# Reading a minibinder's interface, substitution by substitution

The target is a bacterial Peptidase M15A C-terminal domain-containing protein.

Target sequence: MITTVLLFIVSLVPYPEIYPWAPDAACKLNPAKPQGLHPDAYAALRSLALAHRITQGINHSQERGNVHDTDGTVNGKAYTGAVDISVRCLTQAQTRTLLARLATAGFGAWYRKDGQDGWSGPPHIHAIWAGCRLKPVLQQQVANWLEGGNGLFSNQLYQFWQPSAEMRGKVGKLYHSFN

Starting minibinder: MTPDEFFRGRDEEDVLAVLFEAREKALREARGRLDRRAIRRRFKKTLKIAYREYKKYRRKHGIPPAAG

Co-folded model of the target and the binder:
């Protein structure tokens, strides 16, 4: 009786130390919210303990256009397949590990850092969920990621990190199922 | 619209998104297979010009601020 109740209570406790990017009191992060991401993308981010690191989900700013605008609808709601993820309090080694875990979950992703791999701007991860219908600019970015390119204008070779063949196969299979 | 007005507040991925939307609009209005091919060819040239002009804009105005 007591042992069974203790096992039940322990099973309800989350695993905050499994992932080095999980929330902790020393690093201010965002509230965990879907932010208009495709439901499967959000579920994958939650299972990776990344829901508190979402800095940009869907952006409805129609007057200027943007990469996070609507990709489609699911259950009557607009969604985006593109998400920006905070790298606050992460080392570059941890960021590479995070990119690999995102790829295994079904995201094509890049670490954007000023002066690195063609990017100008604040540091973050730009990630695209391959398990949904995507608008043409995101389709091109996923195709570029699968080729080892940086997904920008010139699509030069991505130098910070490269997905394994297994990761490319997984993301590619998922992508072609929906696009 | 001036180049400065077009690029203001946009990072490179947002510029790409705007250009792809313009291409899709043109393709929806196209009058056949040859017209769609011409639109895609023009788009490749447009991308090269936009990249050059965006790099000029960034050199003039520096690093864009963090998105919200």

All structures and outcomes here are computed predictions, with no experiment behind them.

## 1. E13D

Does E13D undermine what the starting design already does well? No, it is predicted to build on it.

In the binder's second helix, Asp13 keeps glutamate's salt bridge to target Arg112 and hydrogen bond to Gln141. It still rests against target Val67 and His126, but no longer Trp119 or Leu152. The shorter acid may fit this partly polar site more comfortably. This candidate becomes the parent, the design that subsequent substitutions are made on and compared with.

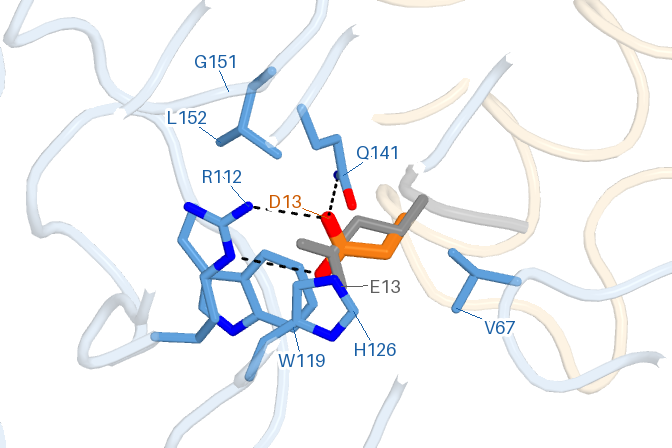
E13D, with the old side chain gray, the new one orange, and target residues including Arg112, His126 and Gln141 blue. Only one of the repeated predictions is pictured each time, with dashes for its possible hydrogen bonds; the text goes by what most predictions agree on, which may be fewer bonds.

## 2. E12P+I63P

How does E12P+I63P fare against the target compared with the parent? It fares better in the prediction.

Binder Pro12, at the start of the second helix, keeps touching target Trp119 and Phe153 but gives up a hydrogen bond to Ser120's backbone. In the binder's tail loop, Pro63 stays against target Asp114 and trades Gly121 and Pro122 for Ser120. Proline restricts the backbone, which could steady either place. Both substitutions carry forward.

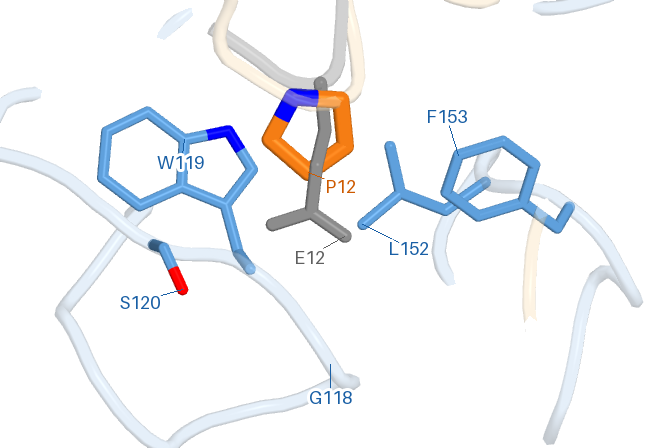
E12P beside target Trp119, Ser120 and Phe153.

## 3. P12E

How does P12E measure up to the parent? It probably matches it in predicted binding.

Restored to the binder, Glu12 leaves target Trp119, lies against Leu152 and Phe153, and hydrogen-bonds to the latter's backbone. Since undoing this proline costs little, I63P is the likelier source of the previous gain. The parent keeps Pro12.

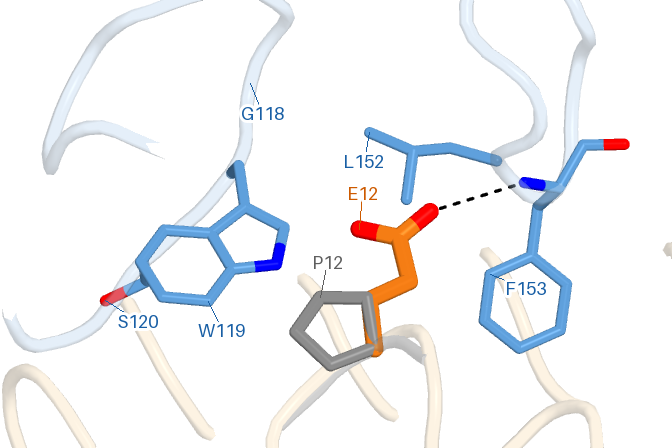
P12E near target Trp119, Leu152 and Phe153.

## 4. D11L+E21G

What is the predicted effect of D11L+E21G on binding? Strongly negative.

In the parent, Asp11 sits in the loop before the second helix, against target Trp119, while the binder's helical Glu21 has no stable partner. The candidate cannot be placed reliably on the target. Leucine may disturb the loop, or flexible glycine may weaken the helix. Neither substitution is kept.

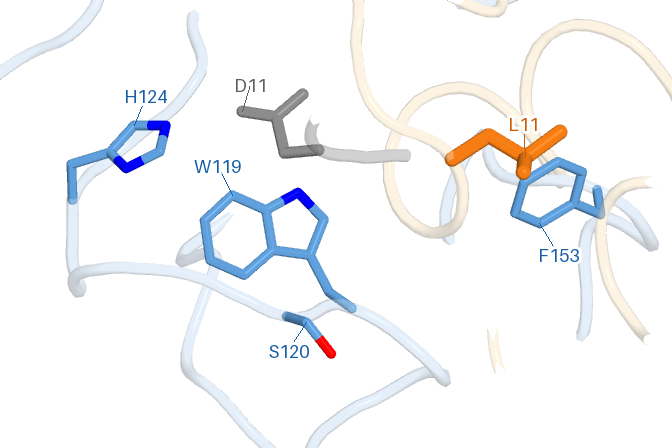
D11L overlaid on the parent's pose, near target Trp119, Ser120 and His124.

## 5. F20N+Y51W

After F20N+Y51W, does the binder attach better than before? No, it is predicted to attach far less well.

The parent's Phe20, in the second helix, covers target Pro136, Val137 and Gln140. Its Tyr51, in the third, meets target Gly118 and Phe153. No trustworthy arrangement emerges for the candidate. Polar asparagine may suit the first, largely nonpolar patch poorly, or tryptophan may crowd the second. The parent stands.

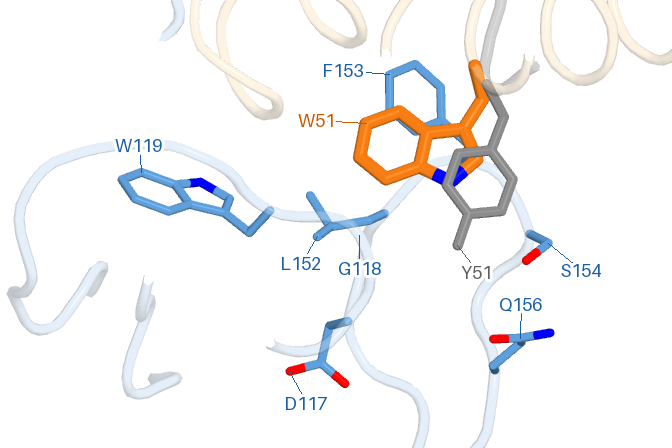
Y51W superimposed on the parent's pose, beside target Gly118, Phe153 and Ser154.

## 6. E21Y+R58L

Is binding enhanced by E21Y+R58L? No, predicted binding is essentially unaltered.

Binder Tyr21, like the glutamate before it, finds no lasting contact. In the binder's third helix, Leu58 touches target Ser120 as arginine does, suggesting that this contact needs no positive charge. Binder Ala50 slips off target Phe153 without evident cost. Neither substitution is adopted.

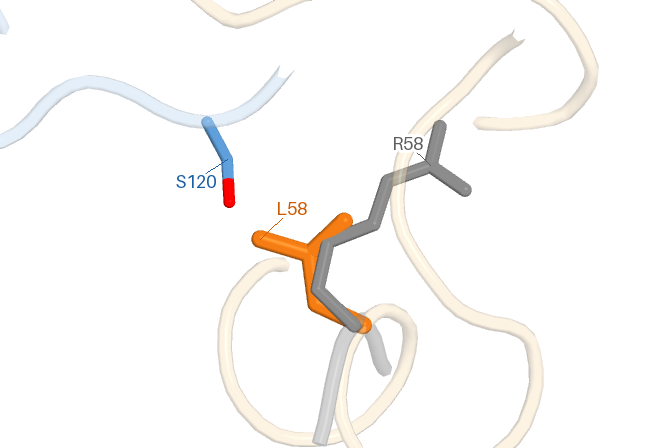
R58L next to target Ser120.

## 7. R10P+D11L

Does R10P+D11L undermine what the parent does well? Yes, severely, according to the prediction.

The parent's loop uses Arg10 to hydrogen-bond to the backbone of target Gly65, and Asp11 to touch target Trp119. The candidate's position is too uncertain to assign contacts. Proline cannot donate a hydrogen bond and may reshape the loop. D11L now appears in two large losses, which casts suspicion on it without isolating it. Both substitutions are dropped.

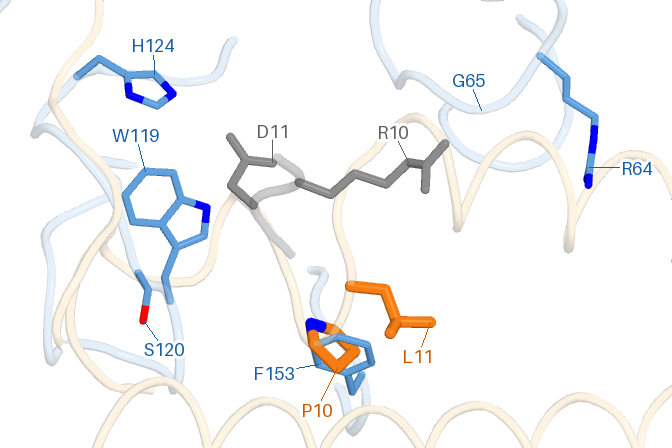
R10P+D11L laid over the parent's pose, with target Arg64, Gly65 and Trp119.

## 8. D13M+R58S

How does D13M+R58S fare beside the parent? Its modelled binding is far worse.

Binder Met13 loses aspartate's salt bridge to target Arg112 and hydrogen bonds to Trp119 and Gln141, instead leaning on Gln141, Leu152 and Phe153. Binder Ser58 no longer holds target Ser120, and the whole binder shifts. A nonpolar side chain among polar partners is a plausible cause, though R58S may contribute. The parent is retained.

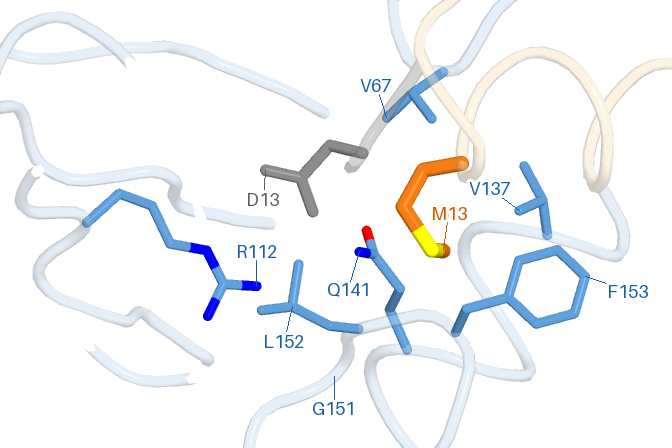
D13M among target Arg112, Gln141, Leu152 and Phe153.

## 9. Y51D+A67R

How does Y51D+A67R compare with the parent? It probably outperforms it in predicted binding.

Binder Asp51 leaves target Gly118, stays against Phe153 and adds a hydrogen bond to Ser154. In the binder's tail, where alanine has no regular partner, the longer Arg67 reaches target Gln56 and hydrogen-bonds to Asn66. Binder Leu16 also moves from target Leu152 to Val137 and Gln141. Either new polar link could explain the gain, and this candidate becomes the parent.

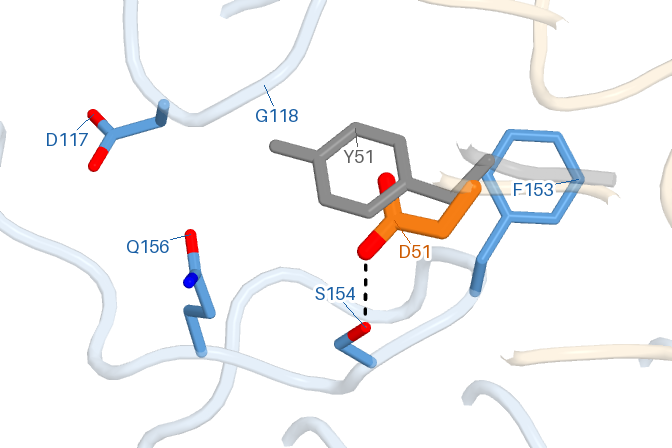
Y51D beside target Gly118, Phe153 and Ser154.

## 10. V15W+A17Y

What effect is V15W+A17Y expected to have on binding? A very negative one.

In the parent's second helix, Val15 touches target Phe153, and the binder's small Ala17 nestles against target Asn66 and Val67. The candidate yields no dependable complex. Two large aromatic side chains may keep the helix from seating, though either alone might be responsible. Neither carries forward.

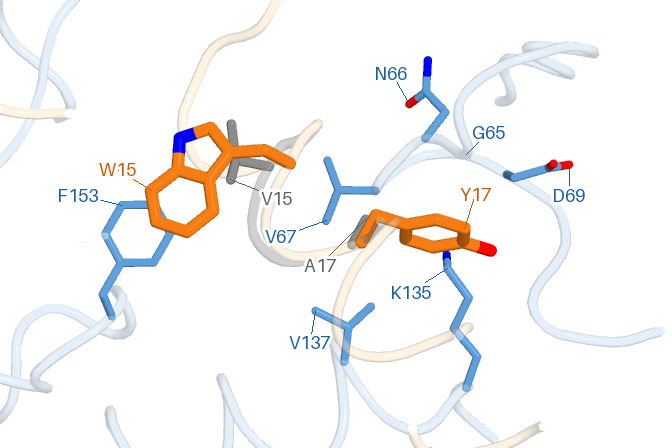
V15W+A17Y overlaid on the parent's pose, near target Asn66, Val67 and Phe153.

## 11. D11Y+L16D

Does the binder attach better with D11Y+L16D? No, its computed attachment is much poorer.

The parent's Leu16 lies in the second helix against target Val137, Gln141 and Phe153, where aspartate would probably bury a charge on a largely hydrophobic surface. Binder Tyr11 might also disrupt the loop's contact with target Trp119. With no reliable placement for the candidate, both explanations remain open. The parent stays.

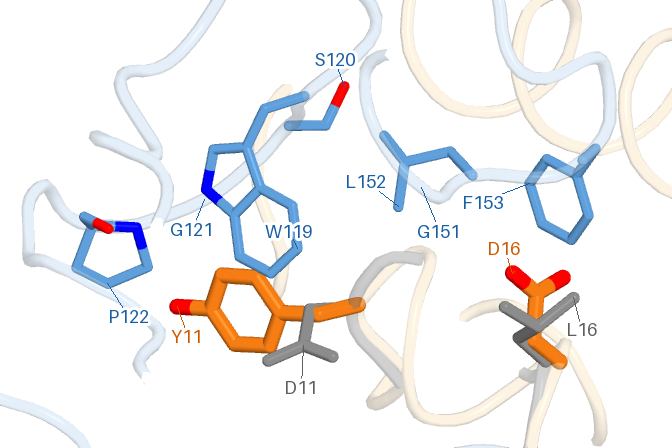
D11Y+L16D superimposed on the parent's pose, with target Trp119, Leu152 and Phe153.

## 12. D14S+A66P

Does D14S+A66P enhance binding? No, the prediction is essentially unchanged.

In the binder's second helix, Ser14 hydrogen-bonds to the backbone of target Gly65, replacing aspartate's bond to Val67's backbone. In the binder's tail, Pro66 meets target Pro122 just as alanine does. Each new residue seems to do a comparable job, and neither is adopted.

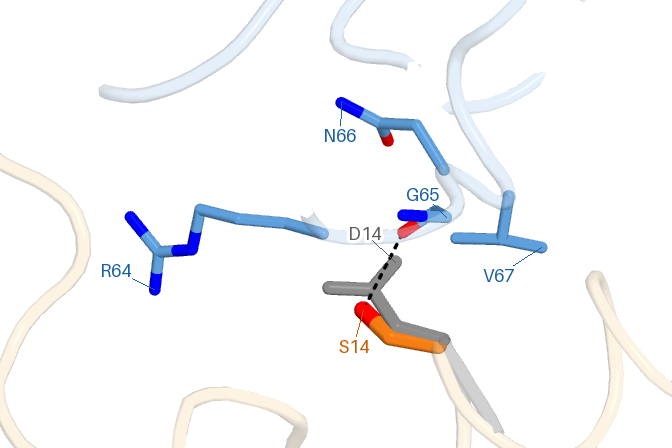
D14S alongside target Gly65, Asn66 and Val67.

## 13. D13N+A17L

Does D13N+A17L undermine the parent's strengths? No, it is predicted to keep pace.

Binder Asn13 loses the salt bridge to target Arg112 but preserves the hydrogen bond to Gln141 and contact with Val67, Trp119 and His126. Binder Leu17 adds target Gly65 and Lys135 to alanine's partners. Shape and polarity may matter more than charge at position 13, or leucine's extra packing may offset a loss. The parent is unchanged.

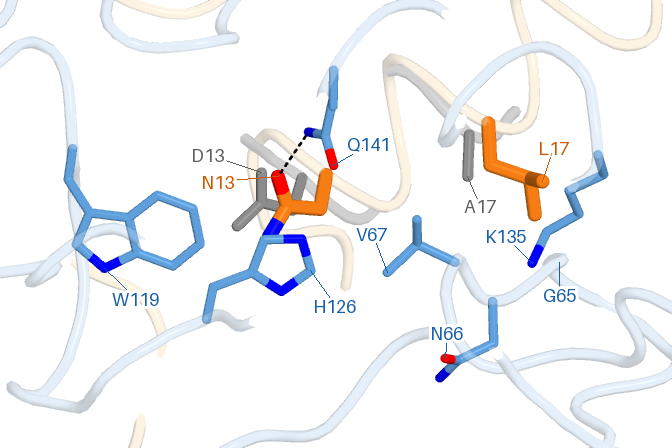
D13N+A17L among target Val67, His126, Lys135 and Gln141.

## 14. P12V

How does P12V fare relative to the parent? About equally, in the prediction.

Binder Val12 touches target Trp119, Leu152 and Phe153, just as proline does. Together with the earlier return to glutamate, this suggests that the start of the helix accepts varied side chains without needing proline's rigidity. Pro12 remains.

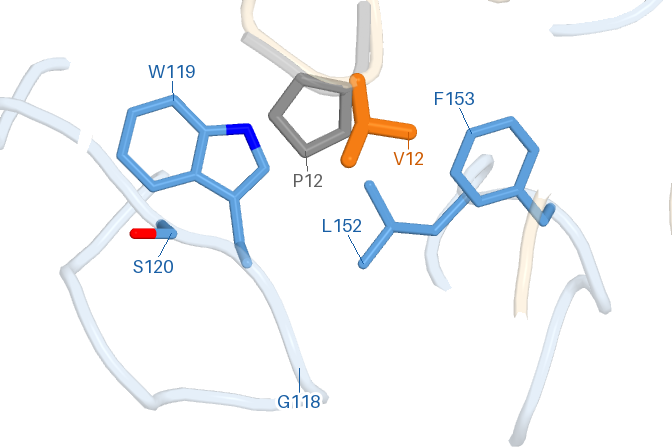
P12V against target Trp119, Leu152 and Phe153.

## 15. F20V

How does F20V rate against the parent? Its predicted binding is probably a match.

Binder Val20 still covers target Pro136 and Val137. It no longer reaches target Gln140, which gains a hydrogen bond from binder Arg23. A smaller hydrophobic side chain therefore seems sufficient here. The parent keeps Phe20.

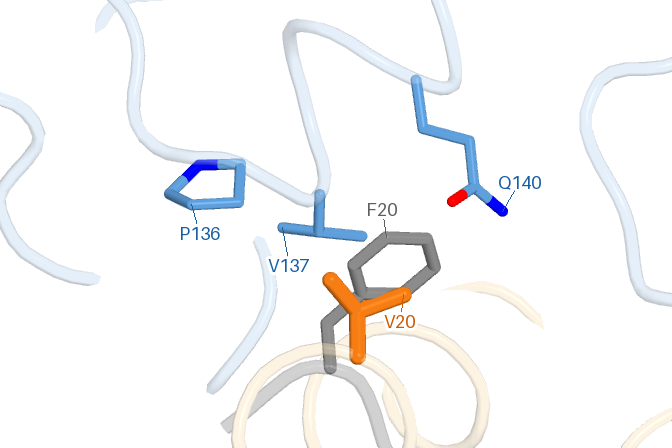
F20V beside target Pro136, Val137 and Gln140.

## What this target wants from a binder

The best design in the series carries E12P+E13D+Y51D+I63P+A67R. It has a confidently modelled interface and is predicted to bind far better than the start.

Final sequence: MTPDEFFRGRDPDDVLAVLFEAREKALREARGRLDRRAIRRRFKKTLKIADREYKKYRRKHGPPPARG

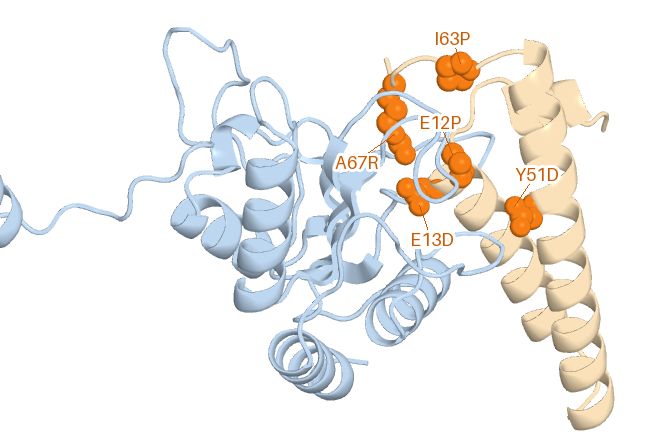
The final complex, with the target pale blue, the binder pale orange, and side chains that differ from the start as orange spheres.

The predictions favor an interface built around the binder's second helix, with a short polar side chain at position 13. Aspartate there engages target Arg112 and Gln141, and asparagine keeps pace when paired with Leu17. Binder Val15, Leu16 and Leu19 provide a hydrophobic face for target Phe153, while phenylalanine or valine at position 20 covers target Pro136 and Val137. Binder position 12 is permissive, and small hydrogen-bonding residues suit position 14.

Beyond that helix, the predictions favor binder Asp51 and Arg67 as a pair, bonding to target Ser154 and Asn66, and probably proline at binder position 63.

They argue against replacing binder Asp11 with leucine or tyrosine, and against proline at 10, methionine at 13, large aromatics at 15 and 17, aspartate at 16, asparagine at 20, glycine at 21 and tryptophan at 51. Each of these warnings comes from paired substitutions, so the blame for any single one remains uncertain.